# A minibinder for a family 2 glycosyl transferase

The target is a family 2 glycosyl transferase from Aquamicrobium aerolatum, possibly a single domain of it.

Target sequence: MLSMSLLYAGPMLSVVIEADENAEGLAATLASLIPAAVDGVVREVIVCDAATNDAIEIVADHAGCTYLPRSSACDGIRLARCEWLLLLEPGARLGDGWADPLYTLMAADSVAMRFSCVPASRPSWAERWRQGRRPLRDGLVVLKAQALATGHLTANDIARSTRTRRVEGVIFAAPR

The site is a mostly helical surface of alanines and larger aliphatic residues, with a histidine and several acidic side chains. The binder has 64 residues and meets it with two helices.

Starting binder: MSKKEKIEIIRLLLKLLAAIAAALDKLEESSDPDDPAYLEKREILEKFFDKLLEELSKILKEDN

Folding the sequences together gives this model.
């Protein structure tokens, strides 16, 4: 009955990434997720490729991701096995210990979350005025059911329509 | 696949190999060497590293 997965019974997340023709960004994001995957926090990574890009498919396959050709985030979300999702831009990188604040918050309620972004060069009031420009910049941790209920196809539109709270985990923004 | 695409893929796989190596170093620095959890995580990372090396070798040999 007990297995090694129970020893890693922290938050369990299905990661969904729309590759956006950015194989280099995808590789960087996947590299940052390796420790969390080994710890059992990231159960799967689903890579959605709106086009059919050989480099995207090869990188995803060799990293052990689920690769979905000709798809959007909604397709990956429907396939996801975890109740909680992590949506990321290709090129975003997660810092050490990023999942730690999620343990209690995911158990406590169903409010979606976003990470603390680096570089954090802007005051918080400026971020409110710019929040629509890159809605997925800080990542999005959201229930699968909530993401599907938005009716949106893309991760950006889901993030734009989802109310979030900020958590202390660090994310390094995808390069512009 | 073209030479440029092949070089790009090789570079990206090398980036993943470097990240696995870094994760192994950090795991070793932060773990009790006799901890069963450490030993299991190390094995997972080592198998992943070896698999990626094998795939990289296949790509390099396809030109020959």
């Amino acid at each position: 009955m007990l297995s090694m997965s129970l020893l890693y019974a922290g938050p369990m997340l299905s990661v969904v990434i729309e590759a956006d023709e950015n194989a280099e960004g995808l590789a960087a994001t996947l590299a940052s997720l390796i420790p969390a995957a080994v710890d059992g926090v990231v159960r799967e990574v689903i890579v959605c490729d709106a086009a059919t890009n050989d480099a995207i498919e090869i990188v995803a396959d060799h990293a052990g991701c689920t690769y979905l050709p000709r798809s959007s985030a909604c397709d990956g979300i429907r396939l996801a096995r975890c109740e909680w999702l992590l949506l990321l831009e290709p090129g975003a990188r997660l810092g050490d210990g990023w999942a730690d604040p999620l343990y209690t918050l995911m158990a406590a309620d169903s409010v979606a979350m976003r990470f603390s972004c680096v570089p954090a060069s802007r005051p918080s009031w400026a971020e409110r005025w710019r929040q629509g420009r890159r809605p997925l910049r800080d990542g999005l941790v959201v229930l699968k059911a909530q993401a599907l209920a938005t009716g949106h196809l893309t991760a950006n539109d889901i993030a734009r329509s989802t109310r979030t709270r900020r958590v202390e985990g660090v994310i390094f923004a995808a390069p512009r | 696949m073209s030479k440029k695409e092949k070089i790009e893929i090789i570079r990206l796989l090398l980036k993943l190999l470097a990240a696995i190596a870094a994760a192994l170093d950090k795991l070793e620095e932060s773990s009790d060497p006799d901890d069963p959890a450490y030993l299991e995580k190390r094995e997972i990372l080592e198998k992943f590293f070896d698999k990626l090396l094998e795939e990289l070798s296949k790509i390099l040999k396809e030109d020959n």

Binder helix 1 lies against target Ala27, Leu30, Ala31 and Val59, while helix 2 covers target Ile34, Val38, His62 and Ala63. All structures and binding outcomes here are computed, and none is confirmed by measurement.

Each step starts from the best design so far, and its changes carry forward only where stated. Residues belong to the binder unless marked as the target's.

## Across the two binder helices

Step 1. A quick pass on I9L/A19Y/I59N predicts much weaker binding. Ile9 normally rests on target Ala55 and Ile58, and Ala19 on target Ala31, while Ile59 has no steady partner. The variant cannot be placed reliably. Tyrosine may be too large for the close alanine-to-alanine fit, though its effect is not isolated.

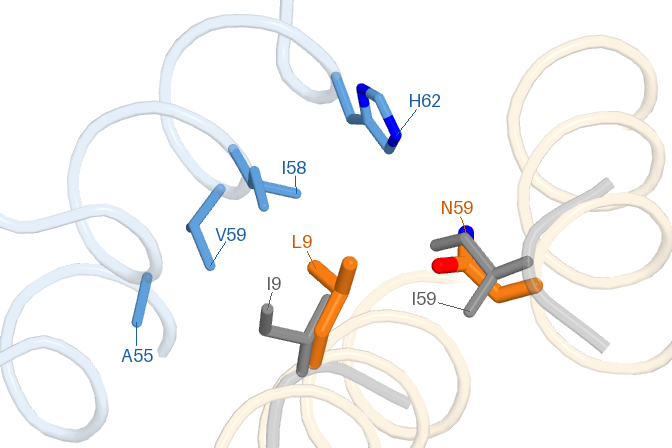
I9L/I59N overlaid on the earlier pose near target Ala55, Ile58, Val59 and His62, with old side chains gray, new ones orange and target residues blue. Each close-up shows one of several predicted models, with close polar atoms joined by dashes; the text follows the consensus of the predictions, so the two can differ.

Step 2. Summary for K41E: a large predicted setback. Lys41 lies against target Val38 and forms a salt bridge with target Asp39. With glutamate, no convincing complex emerges. The likely reason is that an attractive charge pair becomes a repulsive one.

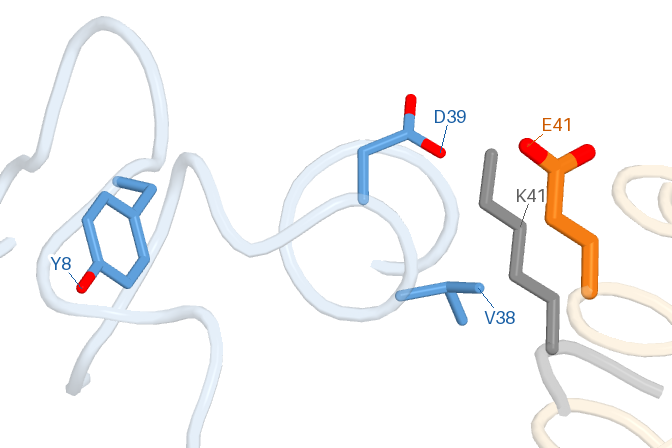
K41E beside target Tyr8, Val38 and Asp39.

Step 3. Upon R11E/L16A/E40Q, the complex is predicted to form far less readily. The changes affect Arg11's salt bridge to target Glu24, Leu16's packing against target Leu30 and Ala31, and Glu40's contact with target Met4. The new arrangement is uncertain, and both the reversed charge and the lost hydrophobic bulk are plausible causes.

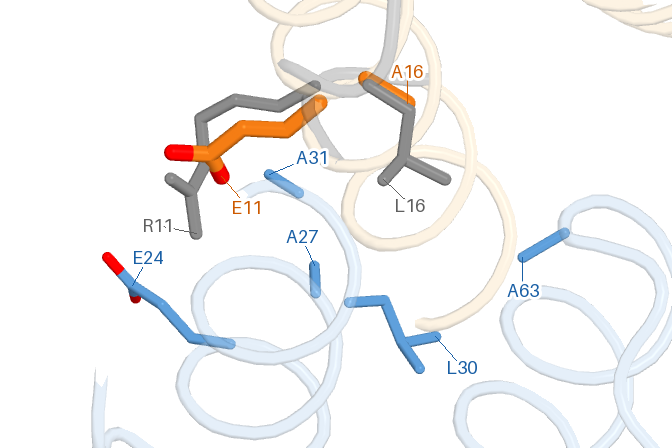
L16A/R11E overlaid on the earlier pose near target Glu24, Ala27, Leu30 and Ala31.

Step 4. Change: L13S/K41W/F48H. Predicted hold on the target: much looser. Leu13 originally touches target His62, Lys41 pairs with target Asp39, and Phe48 covers target Ile34 and Ala63. The variant finds no dependable position, perhaps because it gives up a positive charge while making hydrophobic positions more polar.

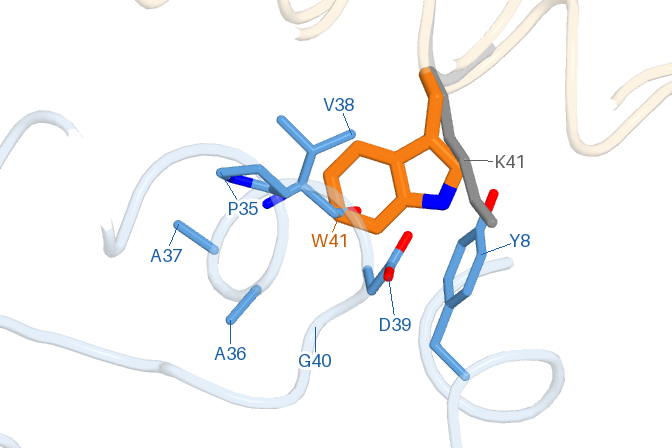
K41W overlaid on the earlier pose near target Tyr8, Pro35, Val38 and Asp39.

Step 5. I'd call L16F/K26V/E55D a predicted loss for binding. An aromatic ring replaces the leucine facing target Leu30, valine cannot keep Lys26's salt bridge to target Asp96, and aspartate shortens the side chain beside target His62. With no trustworthy model of this complex, the blame cannot be divided.

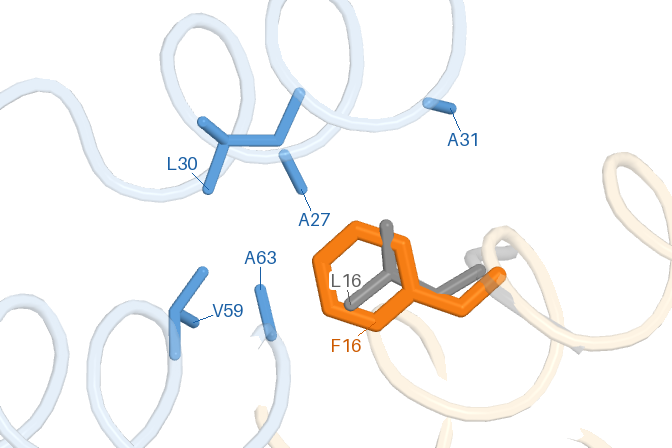
L16F among target Ala27, Leu30, Ala31, Val59 and Ala63.

Step 6. A quick pass on I44V/L45Q/F48L predicts a large drop in binding. Ile44 grazes target Val38, Leu45 sits against it, and Phe48 spans target Ile34 and Ala63. The variant's placement is unresolved. Smaller or more polar side chains probably cover this hydrophobic patch less well.

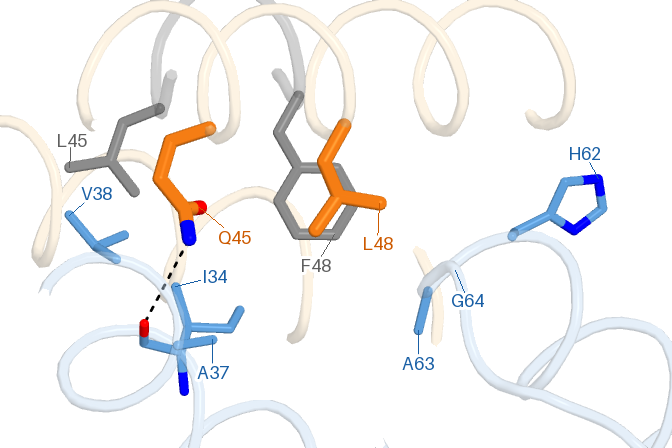
F48L/L45Q near target Ile34, Val38, His62 and Ala63.

Step 7. Summary for I20V/A21I/A37E: a predicted setback. Val20 skims target Ile34 just as Ile20 does, position 21 still lacks a partner, and Glu37 picks up a faint touch on target Tyr8. Lys51 even gains contact with target His62 and a hydrogen bond to the backbone of target Asp61. These contacts do not explain the loss.

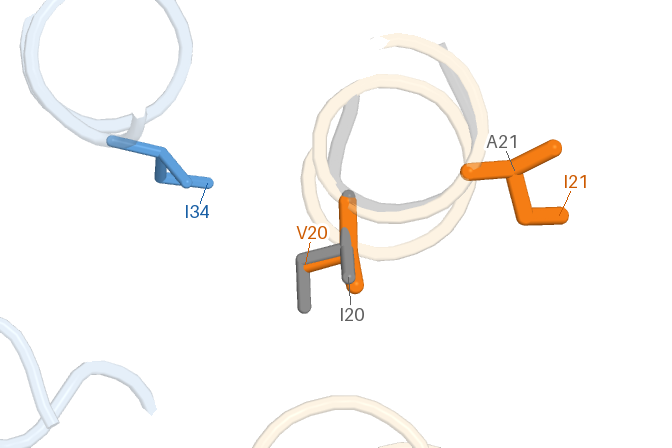
I20V/A21I with target Ile34.

Step 8. Upon K15E/L16R/F48Y, the complex is expected to form far less readily. Lys15 normally lies on target Ala27, with Leu16 and Phe48 on neighbouring nonpolar surface. No clear binding mode remains. Burying arginine's charge near target Leu30 is a likely cost, but the new acid and the tyrosine hydroxyl may contribute.

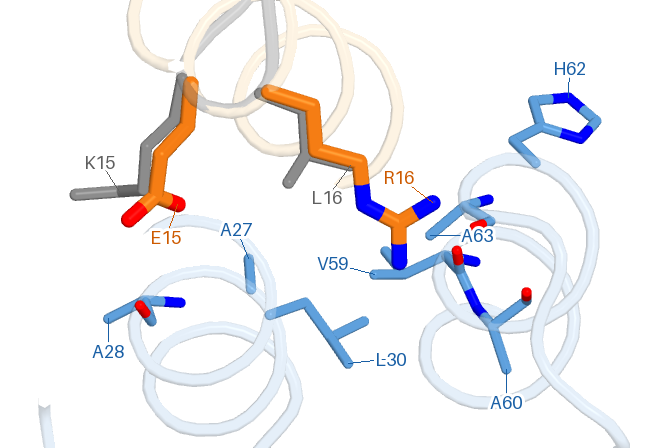
L16R/K15E overlaid on the earlier pose near target Ala27, Ala28, Leu30 and Val59.

Step 9. Change: K15F/I44V/L52R. Modelled hold on the target: much looser. The original residues meet target Ala27, Val38 (lightly) and His62, respectively, and their replacements cannot be located with confidence. Phenylalanine may crowd the target helix, and arginine may be a poor substitute for leucine against the histidine ring.

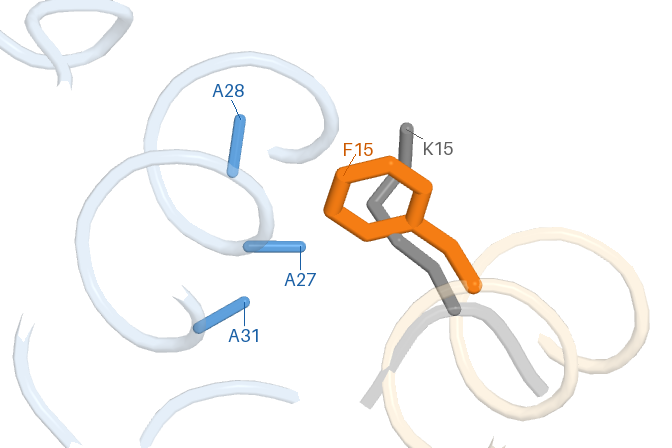
K15F beside target Ala27, Ala28 and Ala31.

## The early turns of helix 1 and the end of helix 2

Step 10. I'd call I9V/K15T/E55M a predicted win for binding, and all three changes carry forward. Their partners stay the same: Val9 meets target Ala55 and Ile58, Thr15 meets target Ala27, and Met55 meets target His62, which Leu13 no longer touches. Uncharged side chains may suit the packing roles of positions 15 and 55 better, although no change can be credited alone.

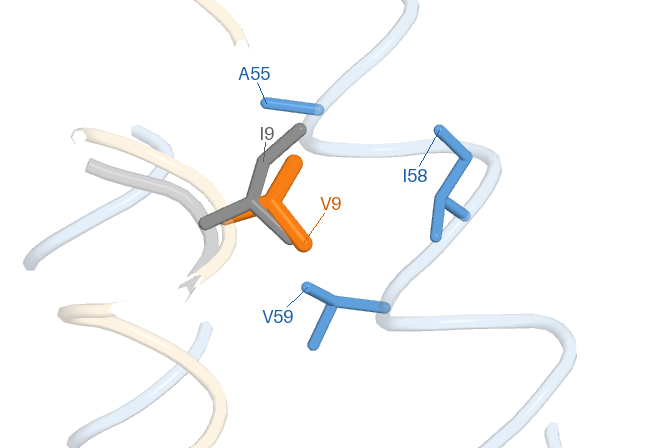
I9V beside target Ala55, Ile58 and Val59.

Step 11. A quick pass on E8V/V9G/A37V predicts weaker binding. Val8 keeps Glu8's contact with target Ala55, but Gly9 only brushes target Ala55 and Val59, and position 37 loses a faint touch on target Met4. New contacts from Leu13 to target Val59 and Met55 to target Ile58 apparently fail to compensate. Glycine removes Val9's packing surface and may also loosen the helix.

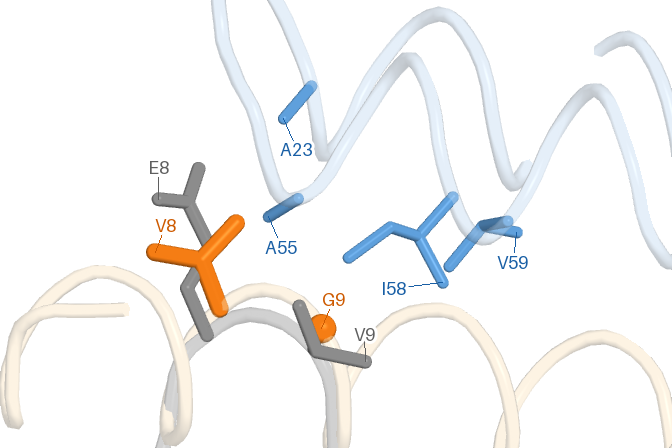
V9G/E8V near target Ala23, Ala55, Ile58 and Val59.

## Around the connecting loop and along the helices

Step 12. Summary for S30G: a predicted setback. Neither residue has a steady target partner, so contacts offer no explanation. Glycine's flexibility might destabilize the end of helix 1.

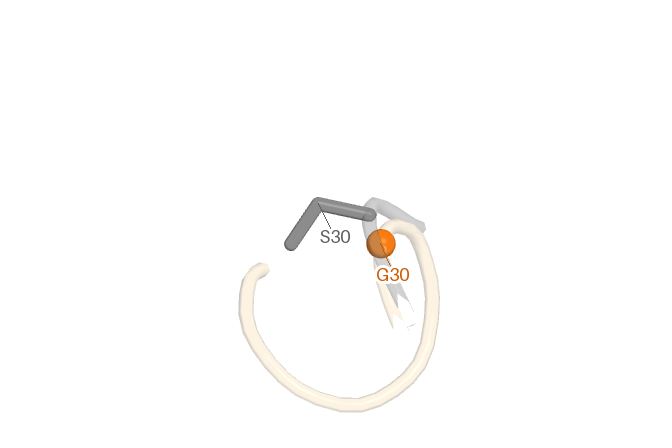
S30G, with no target residue close enough to draw.

Step 13. Upon K26R/D34G/F48L, the complex is predicted to form far less readily. Arg26 keeps the positive charge but loses the salt bridge to target Asp96 and merely grazes target Pro35. Leu48 reaches target Ala63 but no longer target Ile34, and loop position 34 stays unengaged. Elsewhere, Val9 leaves target Ile58, while Glu8 and Ile20 settle against target Ala23 and Ile34, respectively. The lost bridge and the missing aromatic ring are both plausible causes.

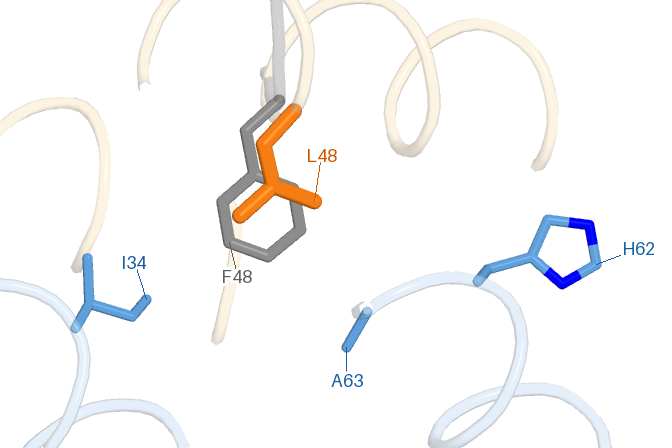
F48L beside target Ile34, His62 and Ala63.

Step 14. Change: R11L/P36S/E40L. Predicted hold on the target: much looser. In the best design so far, none of these positions has a steady target contact, and none gains one. Glu8 picks up target Ala23 and Val9 loses target Ile58, which hardly explains so large a decline.

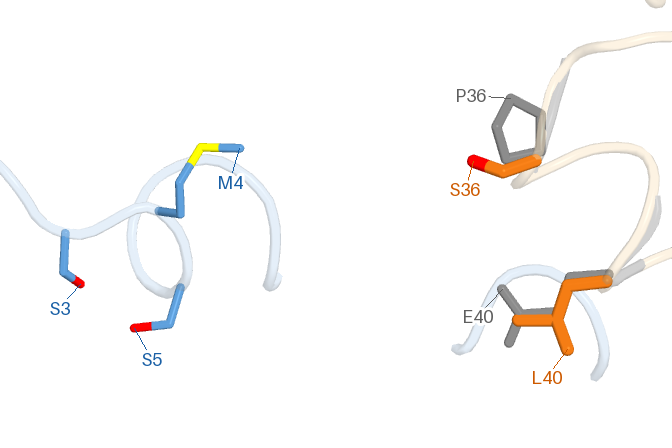
E40L/P36S near target Ser3, Met4 and Ser5.

## The alanine-rich face and its acidic rim

Step 15. I'd call L12A a large predicted win for binding, and it carries forward. Leu12 touches target Ala23, Ala27 and Val59, whereas Ala12 keeps only the last. Glu8 now lies against target Asn22 and Ala23, hydrogen bonding to the latter's backbone, and Glu5 no longer sits near the like charge of target Asp54. Packing is lost between Val9 and target Ile58 and between Lys41 and target Asp39.

My inference is that leucine props the helices apart, and alanine lets helix 1 seat better. A side chain with many neighbours can still be too large.

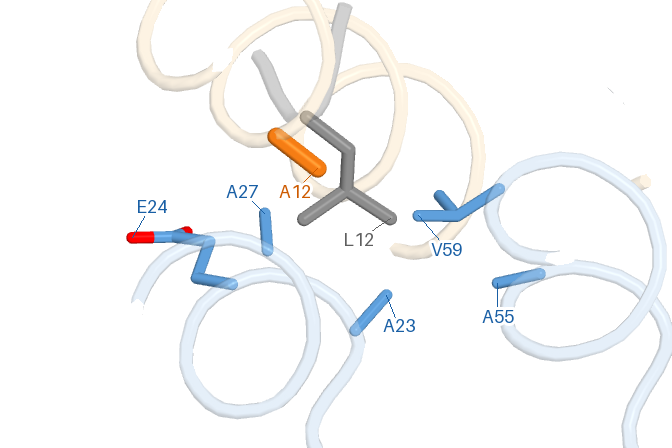
L12A among target Ala23, Glu24, Ala27, Ala55 and Val59.

Step 16. A quick pass on E8H/A23L/K51R predicts stronger binding, and all three changes carry forward. His8 trades Glu8's contacts for a hydrogen bond to target Glu24. Where Ala23 only skims target Ile34, Leu23 rests on target Ile34 and Pro35, extending the hydrophobic cover. Arg51 keeps lysine's contact with target His62 and adds a hydrogen bond to the backbone of target Asp61, while Met55 gains target Ile58. Any of these may contribute.

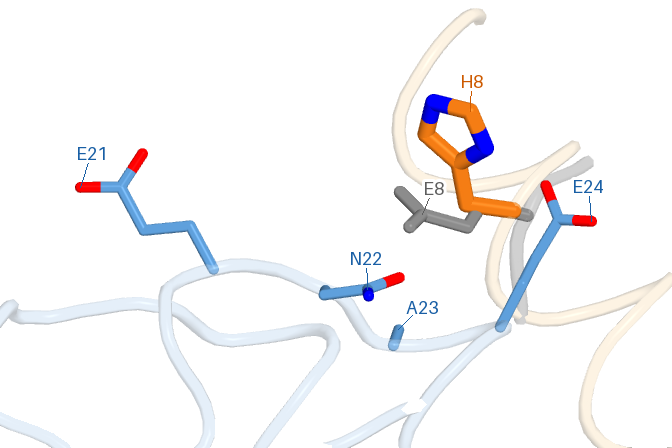
E8H near target Glu21, Asn22, Ala23 and Glu24.

Step 17. Summary for E5D/L16K/A19T: a large predicted setback. Beforehand, Glu5 just reaches target Asn53, Leu16 nestles among target Ala27, Leu30 and Ala31, and Ala19 faces target Ala31. The variant has no well-defined pose. A buried lysine is probably costly, and branched threonine may crowd position 19.

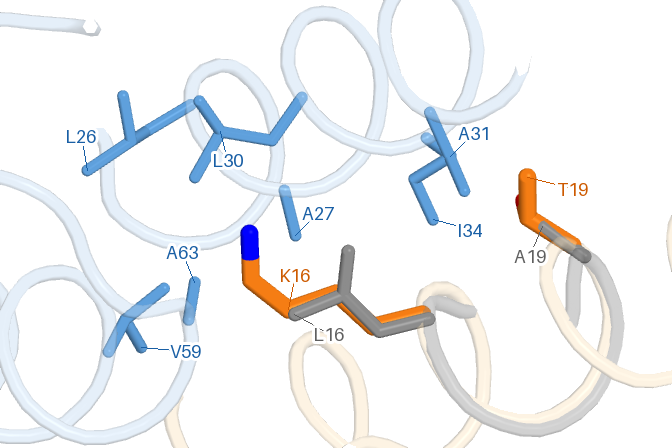
L16K/A19T overlaid on the earlier pose near target Ala27, Leu30, Ala31 and Ile34.

Step 18. Upon K41L, the complex is expected to form far less readily. Leucine could in principle cover target Val38 as lysine does, but it cannot pair with target Asp39, and no reliable pose results. Together with K41E, this suggests that the position needs its positive charge.

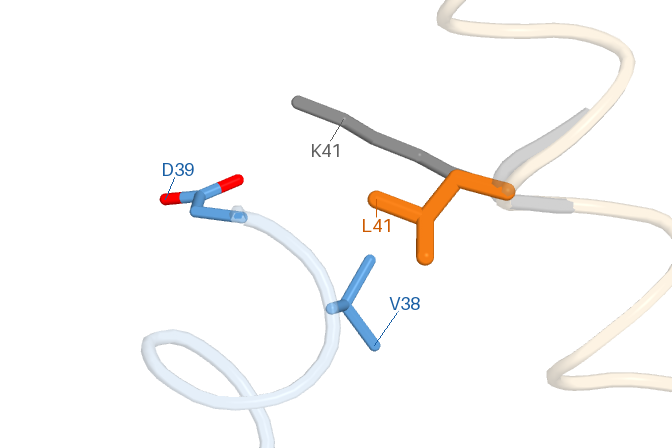
K41L overlaid on the earlier pose beside target Val38 and Asp39.

## The whole interface

The best design overall comes from step 16 and carries E8H/I9V/L12A/K15T/A23L/K51R/E55M. It is predicted to bind far better than the start, with a confidently modelled interface.

Final binder: MSKKEKIHVIRALLTLLAAIAALLDKLEESSDPDDPAYLEKREILEKFFDRLLEMLSKILKEDN

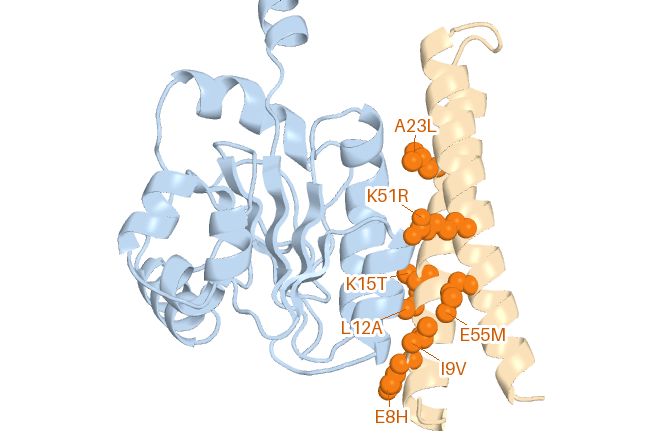
The final complex, with the target pale blue, the binder pale orange and side chains that differ from the start as orange spheres.

The predictions favor a hydrophobic centre with well-matched sizes: Leu16 against target Leu30, Phe48 over target Ile34 and Ala63, Leu45 on target Val38, and Leu52 on target His62. Small residues suit the places where helices pass closely, most clearly Ala12, with Val9, Thr15 and Ala19 supported only by grouped changes. Leu23 and Met55 extend the nonpolar cover.

At the rim, the predictions favor partners for the target's acidic residues, above all Lys41 for target Asp39. The final model also pairs Lys26 with target Asp96, His8 with target Glu24, and Arg51 with the backbone of target Asp61.

They disfavor losing the charge at binder position 41, leucine's bulk at 12, and glycine at 30. Less directly, they warn against glycine at 9, large rings at 15 or 19, replacing Leu16 or Phe48, and putting charged or polar side chains into the hydrophobic centre.